A glutamate on the helical face of a four-helix bundle copper-binding protein from Pseudomonadota marks the site studied here, with a patch of alanines on one side and an arginine on the other. The binder is a nanobody, and numbering runs sequentially along each chain. Every verdict on binding is computed from predicted structures, and nothing is measured.

Target: MTTTANPYQACIDACNACVIACNECFAGCLKEDDPKMMARCMALDVDCAAICSLSVGAMARNSEMAKHFCRLCSEICLACANECAHHQHDHCVRCAETCRACSKACLAMVN

Starting nanobody: DVQLQASGGGSVQAGGSLRLSCVASQNSVFSRFAGWYRQVPGSQRERVALIIGQYIDYAGSVEGRFTISRDNAKNSIYLQMNNLKPEDSAVYYCRALPSSSYWGQGTQVTVSS

In silico complex, binder last:
Amino acid sequence: MTTTANPYQACIDACNACVIACNECFAGCLKEDDPKMMARCMALDVDCAAICSLSVGAMARNSEMAKHFCRLCSEICLACANECAHHQHDHCVRCAETCRACSKACLAMVN
Amino acid sequence: DVQLQASGGGSVQAGGSLRLSCVASQNSVFSRFAGWYRQVPGSQRERVALIIGQYIDYAGSVEGRFTISRDNAKNSIYLQMNNLKPEDSAVYYCRALPSSSYWGQGTQVTVSS
């Protein structure tokens, strides 16, 4: 399969990585000493993983709604990345870097 | 323990080329997220290039001149740097984010006029 087979494939790859990273971050935050301090990060992890998963499906189907999902995905991924960047745990660092990349990838699909 | 070994730095005149390599000590280290970063003394590290599956992104200052690639069979990533400019001079670091964040030790790139 070449990159010309699905114009969304790069964005799909970024979103799939983000689904995994956000769920890992959620699980990691649950195990921290003070999970209440991680509440916003955990909430955004859930939202980000959900919209990334929905966006992957839409892009894989070449759905007419794919760009709409990518717009929202970009916004949610950026918010999640900014929140996760406030924390030093490995799962937060991985999530922040992955979500920031995904936000940019999704935005490129909208433009 | 995962170790990243970066190499390929050196001195070159403006307009020249260098190819950086980074080898991981274990399989699959670069499979999720891999990237190259650079740092000038007194500044924070900046992202130069990243690769996630087929998604590749470059900093605007290097786009068109640098190419990141990955060879999973060799547990390696590369940065081909063409048309180098003095402002590209920095220590270059490879990074992997499999489960934890791992950094290479850095390799110096010096571009003279």

At the start, the binder's Tyr37, Arg47 and Arg95 converge on that glutamate, Glu97. Each step makes one substitution in the reference, the best design so far.

## Step 1: Leu50

What does threonine in place of Leu50 do in CDR2? Predicted affinity decreases. Leucine rests on the target's Ala101, whereas the shorter threonine finds no steady partner. Other CDR2 residues gain some packing, but hydrogen bonds to the target's Glu97 and Asp13 disappear.

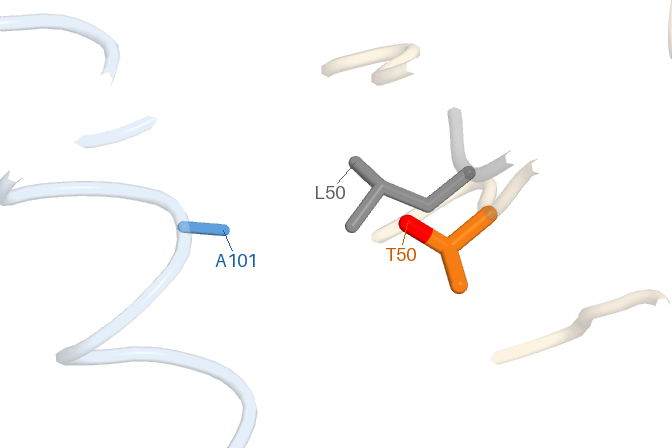
Threonine (orange) replaces the binder's Leu50 (gray), with the target's Ala101 in blue. In every panel, a dashed line is a polar contact in that particular model; a bond that most other predictions lack is treated as absent in the text.

## Step 2: Ile52

How does histidine in place of Ile52 fare? It comes out far behind in the prediction. This CDR2 isoleucine only grazes the target's Asp13, Ala14, Ala17 and Ala101, yet the variant cannot be placed reliably. A polar ring may fit poorly among the alanines.

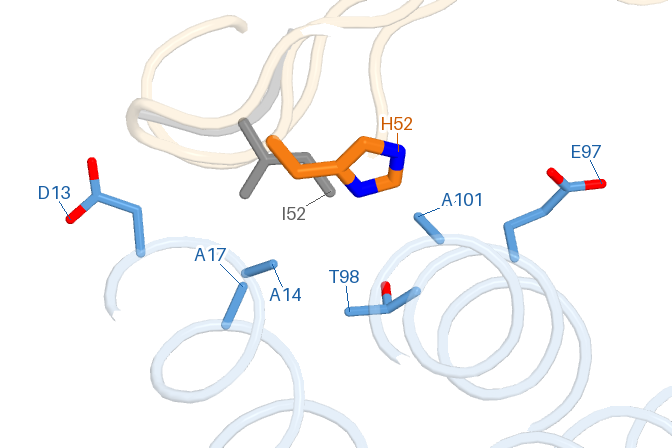
Histidine replaces Ile52, overlaid on the reference pose near the target's Ala14, Ala17 and Ala101.

## Step 3: Tyr55

What follows from valine in place of Tyr55 in CDR2? Predicted affinity holds about level, and the reference stays. Tyrosine covers the target's Ala10, Ala14, Ala101 and Ala105, while valine meets Asp13 and Ala14 in a shifted pose. New packing on the target's Arg94, Glu97 and Thr98 may offset the lost contacts.

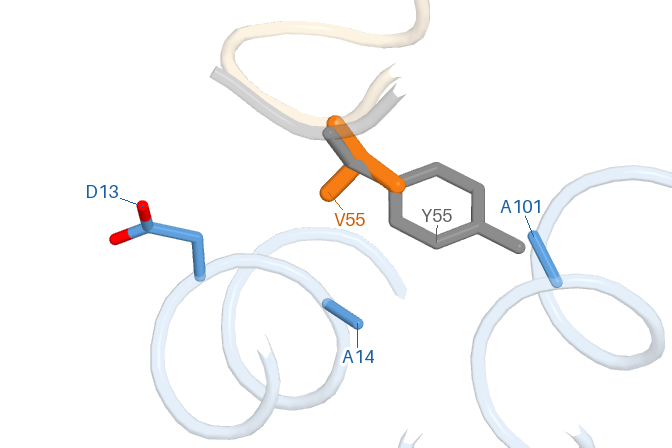
Valine replaces Tyr55, shown in the new pose with the target's Asp13, Ala14 and Ala101.

## Step 4: Gly53

And lysine in place of Gly53, in the same loop? The result is a poorer predicted binder. Glycine just brushes the target's Asp13, and lysine reaches its Ala17. However, the binder's Leu50 and Gln54 lose their earlier contacts, suggesting that the long side chain displaces its neighbours.

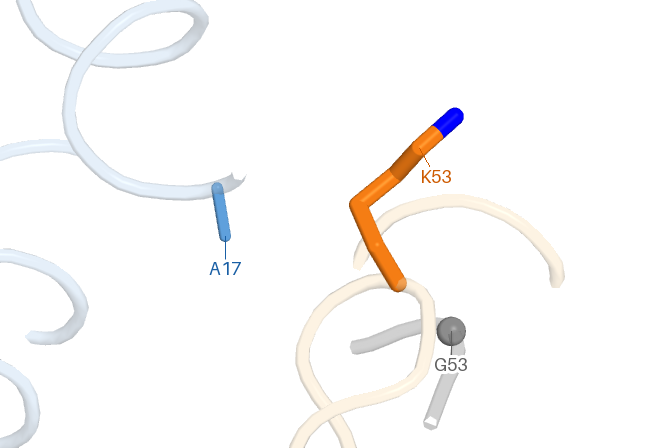
Lysine replaces Gly53, shown in the new pose with the target's Ala17.

## Step 5: Arg32

What happens with tyrosine in place of Arg32 in CDR1? By the model, binding becomes much less likely. Arginine forms a salt bridge with the target's Glu24, which neutral tyrosine cannot do. The ring instead lies against the target's Asp13 and hydrogen-bonds to its backbone, while packing on Glu97 and Ala101 is reduced.

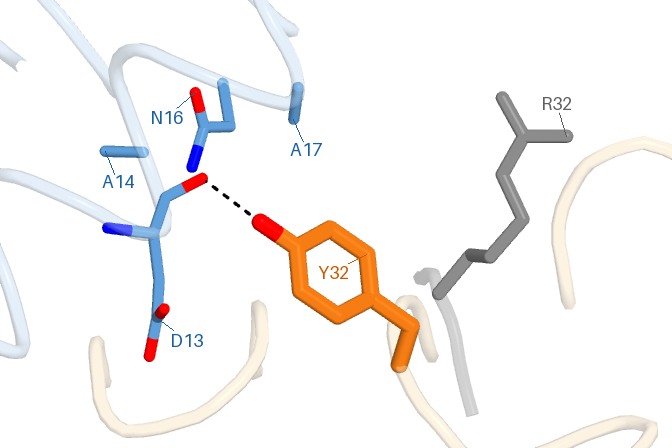
Tyrosine replaces Arg32, shown in the new pose with the target's Asp13, Ala14, Asn16 and Ala17.

## Step 6: Ser100

Does methionine in place of Ser100 in CDR3 matter? Predicted binding is essentially unchanged, so serine remains. A hydrogen bond to the target's Asp90 gives way to packing on the same residue, apparently an even trade.

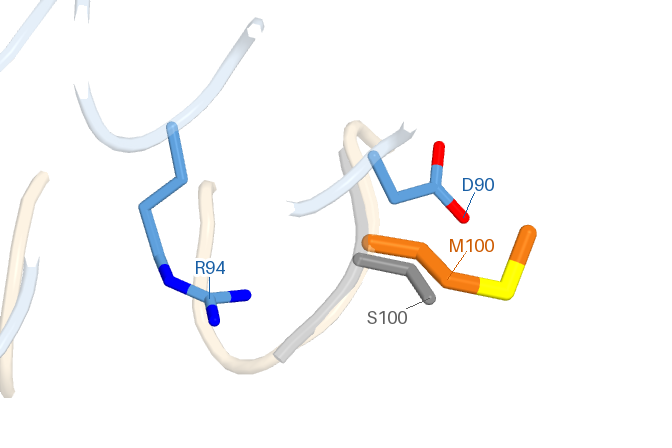
Methionine replaces Ser100 beside the target's Asp90 and Arg94.

## Step 7: Ile52

What about asparagine in place of Ile52? Predicted affinity decreases sharply. Isoleucine's light touch on the target's alanine patch is replaced by an uncertain pose. Asparagine is similar in size, so the loss of nonpolar character or branched shape may be responsible.

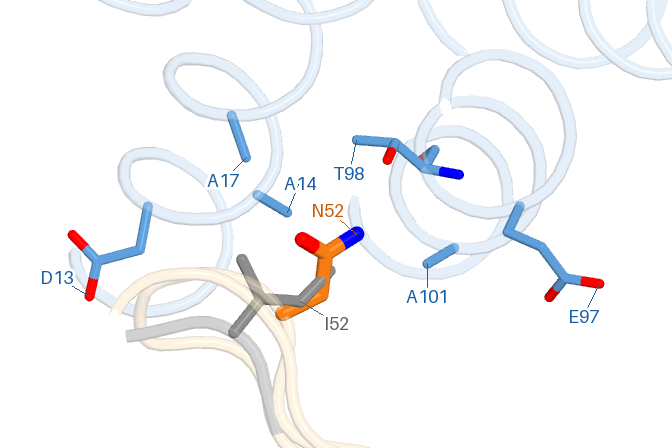
Asparagine replaces Ile52, overlaid on the reference pose near the target's Ala14, Ala17 and Ala101.

## Step 8: Leu50

How does tyrosine in place of Leu50 compare? It comes out behind in the prediction. Both side chains lean on the target's Ala101, and the variant even adds contacts with Asp13 and Arg94. The contacts do not explain the decline.

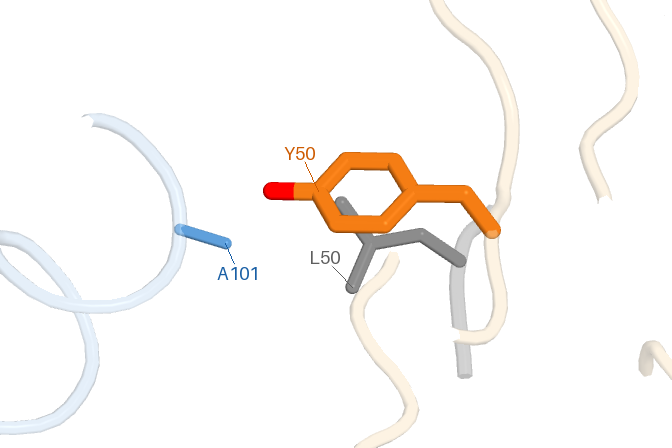
Tyrosine replaces Leu50 beside the target's Ala101.

## Step 9: Tyr55

What does lysine in place of Tyr55 bring? It is predicted to diminish binding greatly. The ring that covers the target's alanines is gone, and no dependable pose emerges. Since valine is tolerated here, the likely problem is a charge on a nonpolar surface.

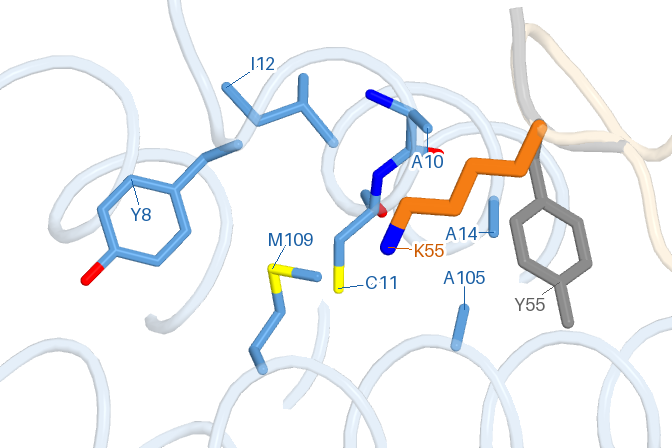
Lysine replaces Tyr55, overlaid on the reference pose near the target's Ala10, Ala14 and Ala105.

## Step 10: Ser100

And asparagine in place of Ser100? The two designs run about even in the prediction, and the reference stands. Asparagine only skims the target's Asp90 and Arg94, so serine's hydrogen bond to Asp90 seems dispensable.

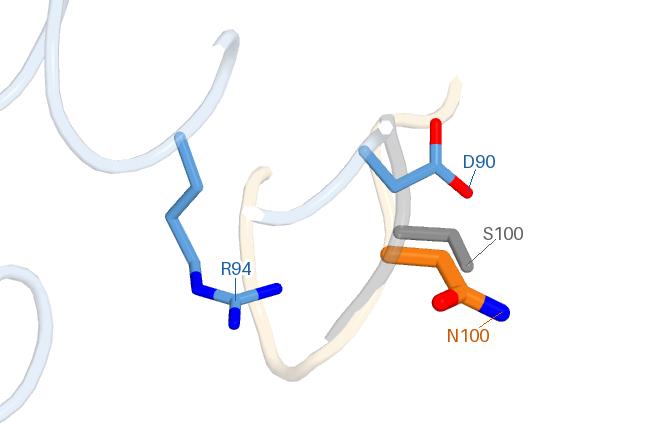
Asparagine replaces Ser100 near the target's Asp90 and Arg94.

## Step 11: Ser100

What comes of glycine in place of Ser100? Predicted affinity increases, and this design becomes the reference. Glycine gives up the hydrogen bond to the target's Asp90, but the binder's Pro98 gains a backbone hydrogen bond to the target's Arg94. Glycine's flexibility may let CDR3 settle more favourably.

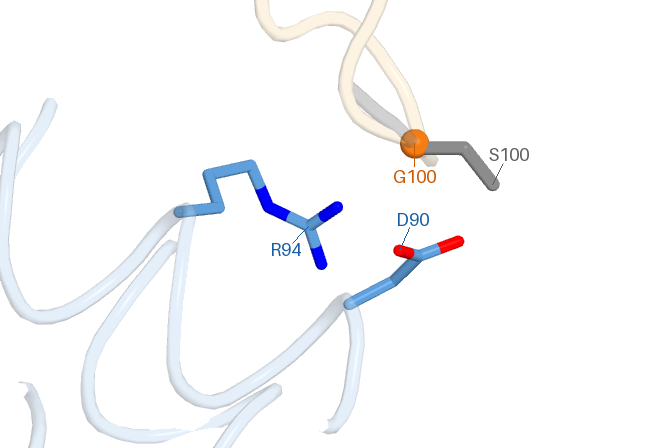
Glycine replaces Ser100 near the target's Asp90 and Arg94.

## Step 12: Ser99

How does glycine in place of Ser99, next door, turn out? The variant is less likely to bind, by the model. Serine's backbone hydrogen bond to the target's Arg94 fades to a glancing contact. Glycine has the same backbone atoms, so the loop probably changes shape.

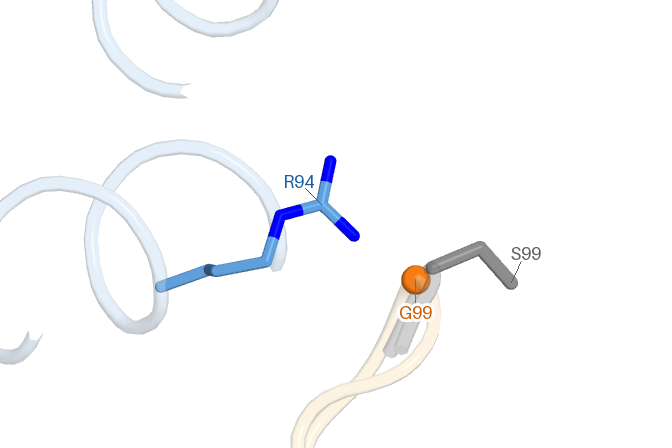
Glycine replaces Ser99 near the target's Arg94.

## Step 13: Ile52

What is the effect of arginine in place of Ile52? It makes a far poorer predicted binder, with no trustworthy pose. A long, charged side chain seems ill suited to the spot where isoleucine grazes the target's alanines.

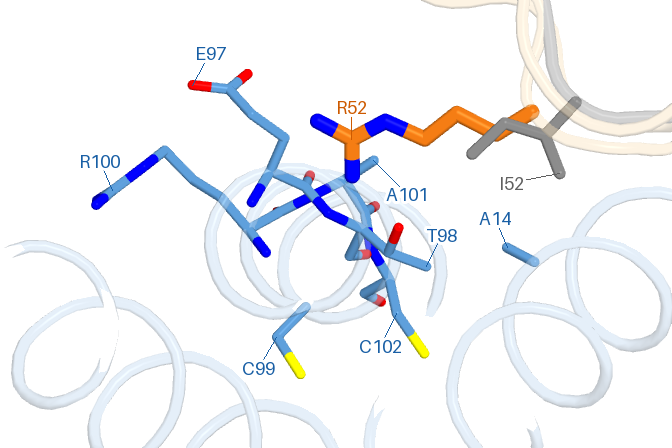
Arginine replaces Ile52, overlaid on the reference pose near the target's Glu97, Thr98 and Ala101.

## Step 14: Pro98

Where does glutamine in place of Pro98 in CDR3 lead? It comes out ahead in the prediction and is carried forward. The backbone hydrogen bond to the target's Arg94 persists, and the binder's Phe33 now also presses on the target's Thr98. Removing proline's rigid ring may allow a closer fit.

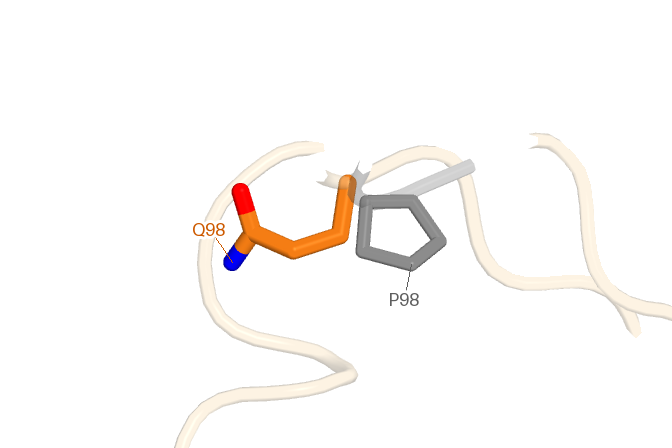
Glutamine replaces Pro98, with no target residue close enough to draw.

## Step 15: Arg95

What does histidine in place of Arg95 do in CDR3? Predicted affinity decreases steeply. Shorter and mostly neutral, histidine loses the salt bridge to the target's Glu97 and merely brushes its Arg94. The binder's Ser101 gains some packing, but its Arg32, Phe33 and Leu50 all lose contacts, suggesting that Arg95 anchors the wider interface.

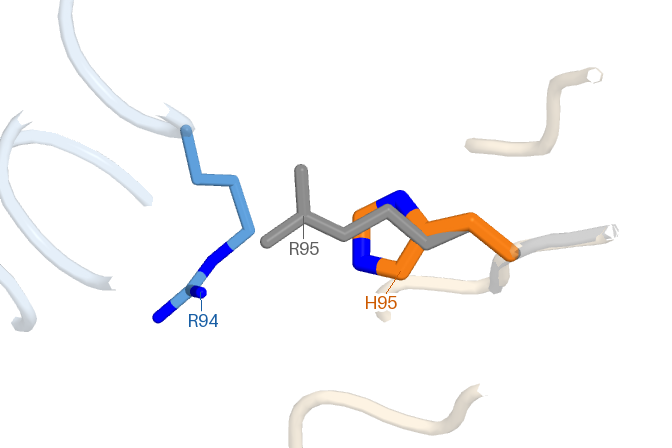
Histidine replaces Arg95, shown in the new pose with the target's Arg94.

## Step 16: Arg32

How about phenylalanine in place of Arg32? This design falls far behind in the prediction. Arginine lies along the target's Ile20 and pairs with Glu24, whereas the ring sits on Asp13 and Ala17. The binder's Arg47 also loses its salt bridge to the target's Glu97. As with tyrosine, aromatic packing seems no substitute for the charge pair.

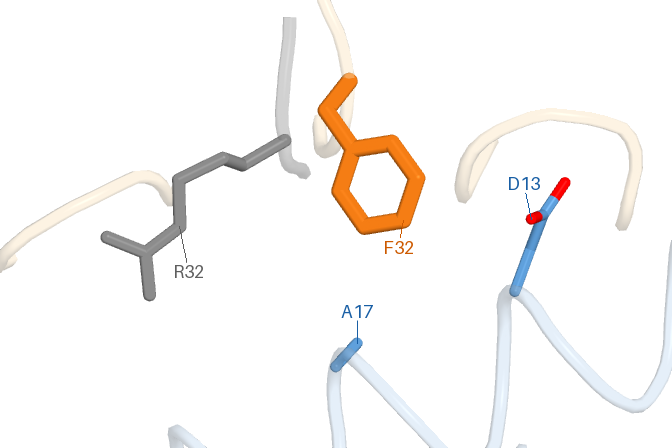
Phenylalanine replaces Arg32, shown in the new pose with the target's Asp13 and Ala17.

## Step 17: Ser99

What changes with glutamate in place of Ser99? The substitution is predicted to diminish binding. This position's backbone hydrogen bond to the target's Arg94 is lost, and glutamate forms no salt bridge in return. The binder's Phe33 also leaves the target's Thr98, and the binder's Arg47 nears the target's Arg100, a possible repulsion.

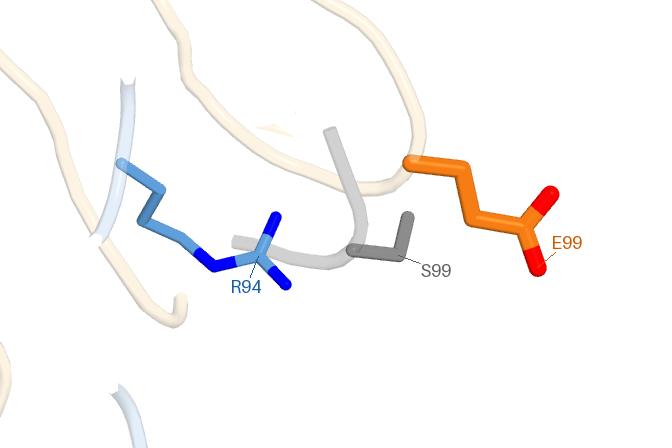
Glutamate replaces Ser99 near the target's Arg94.

## Step 18: Ser31

And asparagine in place of Ser31 in CDR1? It gives a better predicted binder and is kept. Neither residue touches the target steadily, so the contacts leave the gain unexplained.

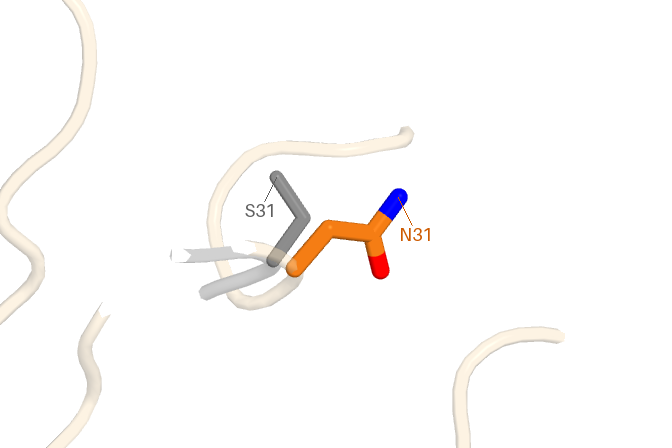
Asparagine replaces Ser31, with no target residue close enough to draw.

## What this target wants

The best design combines Asn31, Gln98 and Gly100. It comes out far ahead of the start in the prediction, with a confidently modelled interface.

Final nanobody: DVQLQASGGGSVQAGGSLRLSCVASQNSVFNRFAGWYRQVPGSQRERVALIIGQYIDYAGSVEGRFTISRDNAKNSIYLQMNNLKPEDSAVYYCRALQSGSYWGQGTQVTVSS

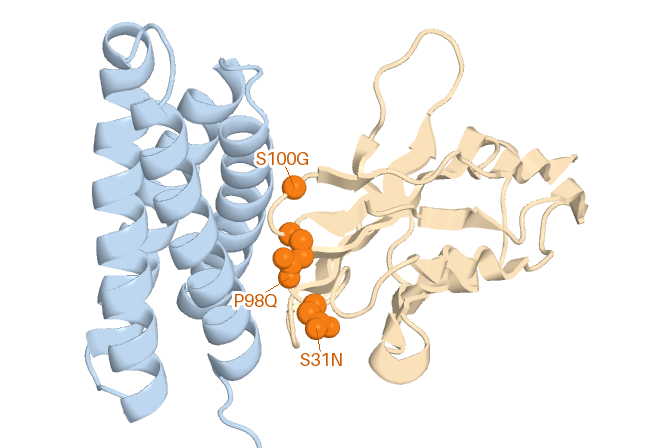
The final complex shows the target in pale blue and the binder in pale orange, with substituted side chains as orange spheres.

The predictions favour arginines facing the target's glutamates: the binder's Arg32 at Glu24 and its Arg95 at Glu97. The binder's Phe33, Tyr37, Arg47 and Leu97 also surround the latter glutamate, and its Asp57 pairs with the target's Lys104, though none of these is varied here.

Over the target's alanines, the model prefers nonpolar CDR2 side chains: leucine at 50, isoleucine at 52, and tyrosine or valine at 55, with glycine kept at 53. In CDR3 it favours Gln98, Ser99 and Gly100, an arrangement that makes backbone hydrogen bonds to the target's Arg94.

The predictions argue against aromatic rings at binder position 32, histidine at 95, threonine or tyrosine at 50, lysine at 53 or 55, and glycine or glutamate at 99. They strongly disfavour polar or charged residues at 52, even though isoleucine there hardly meets the target.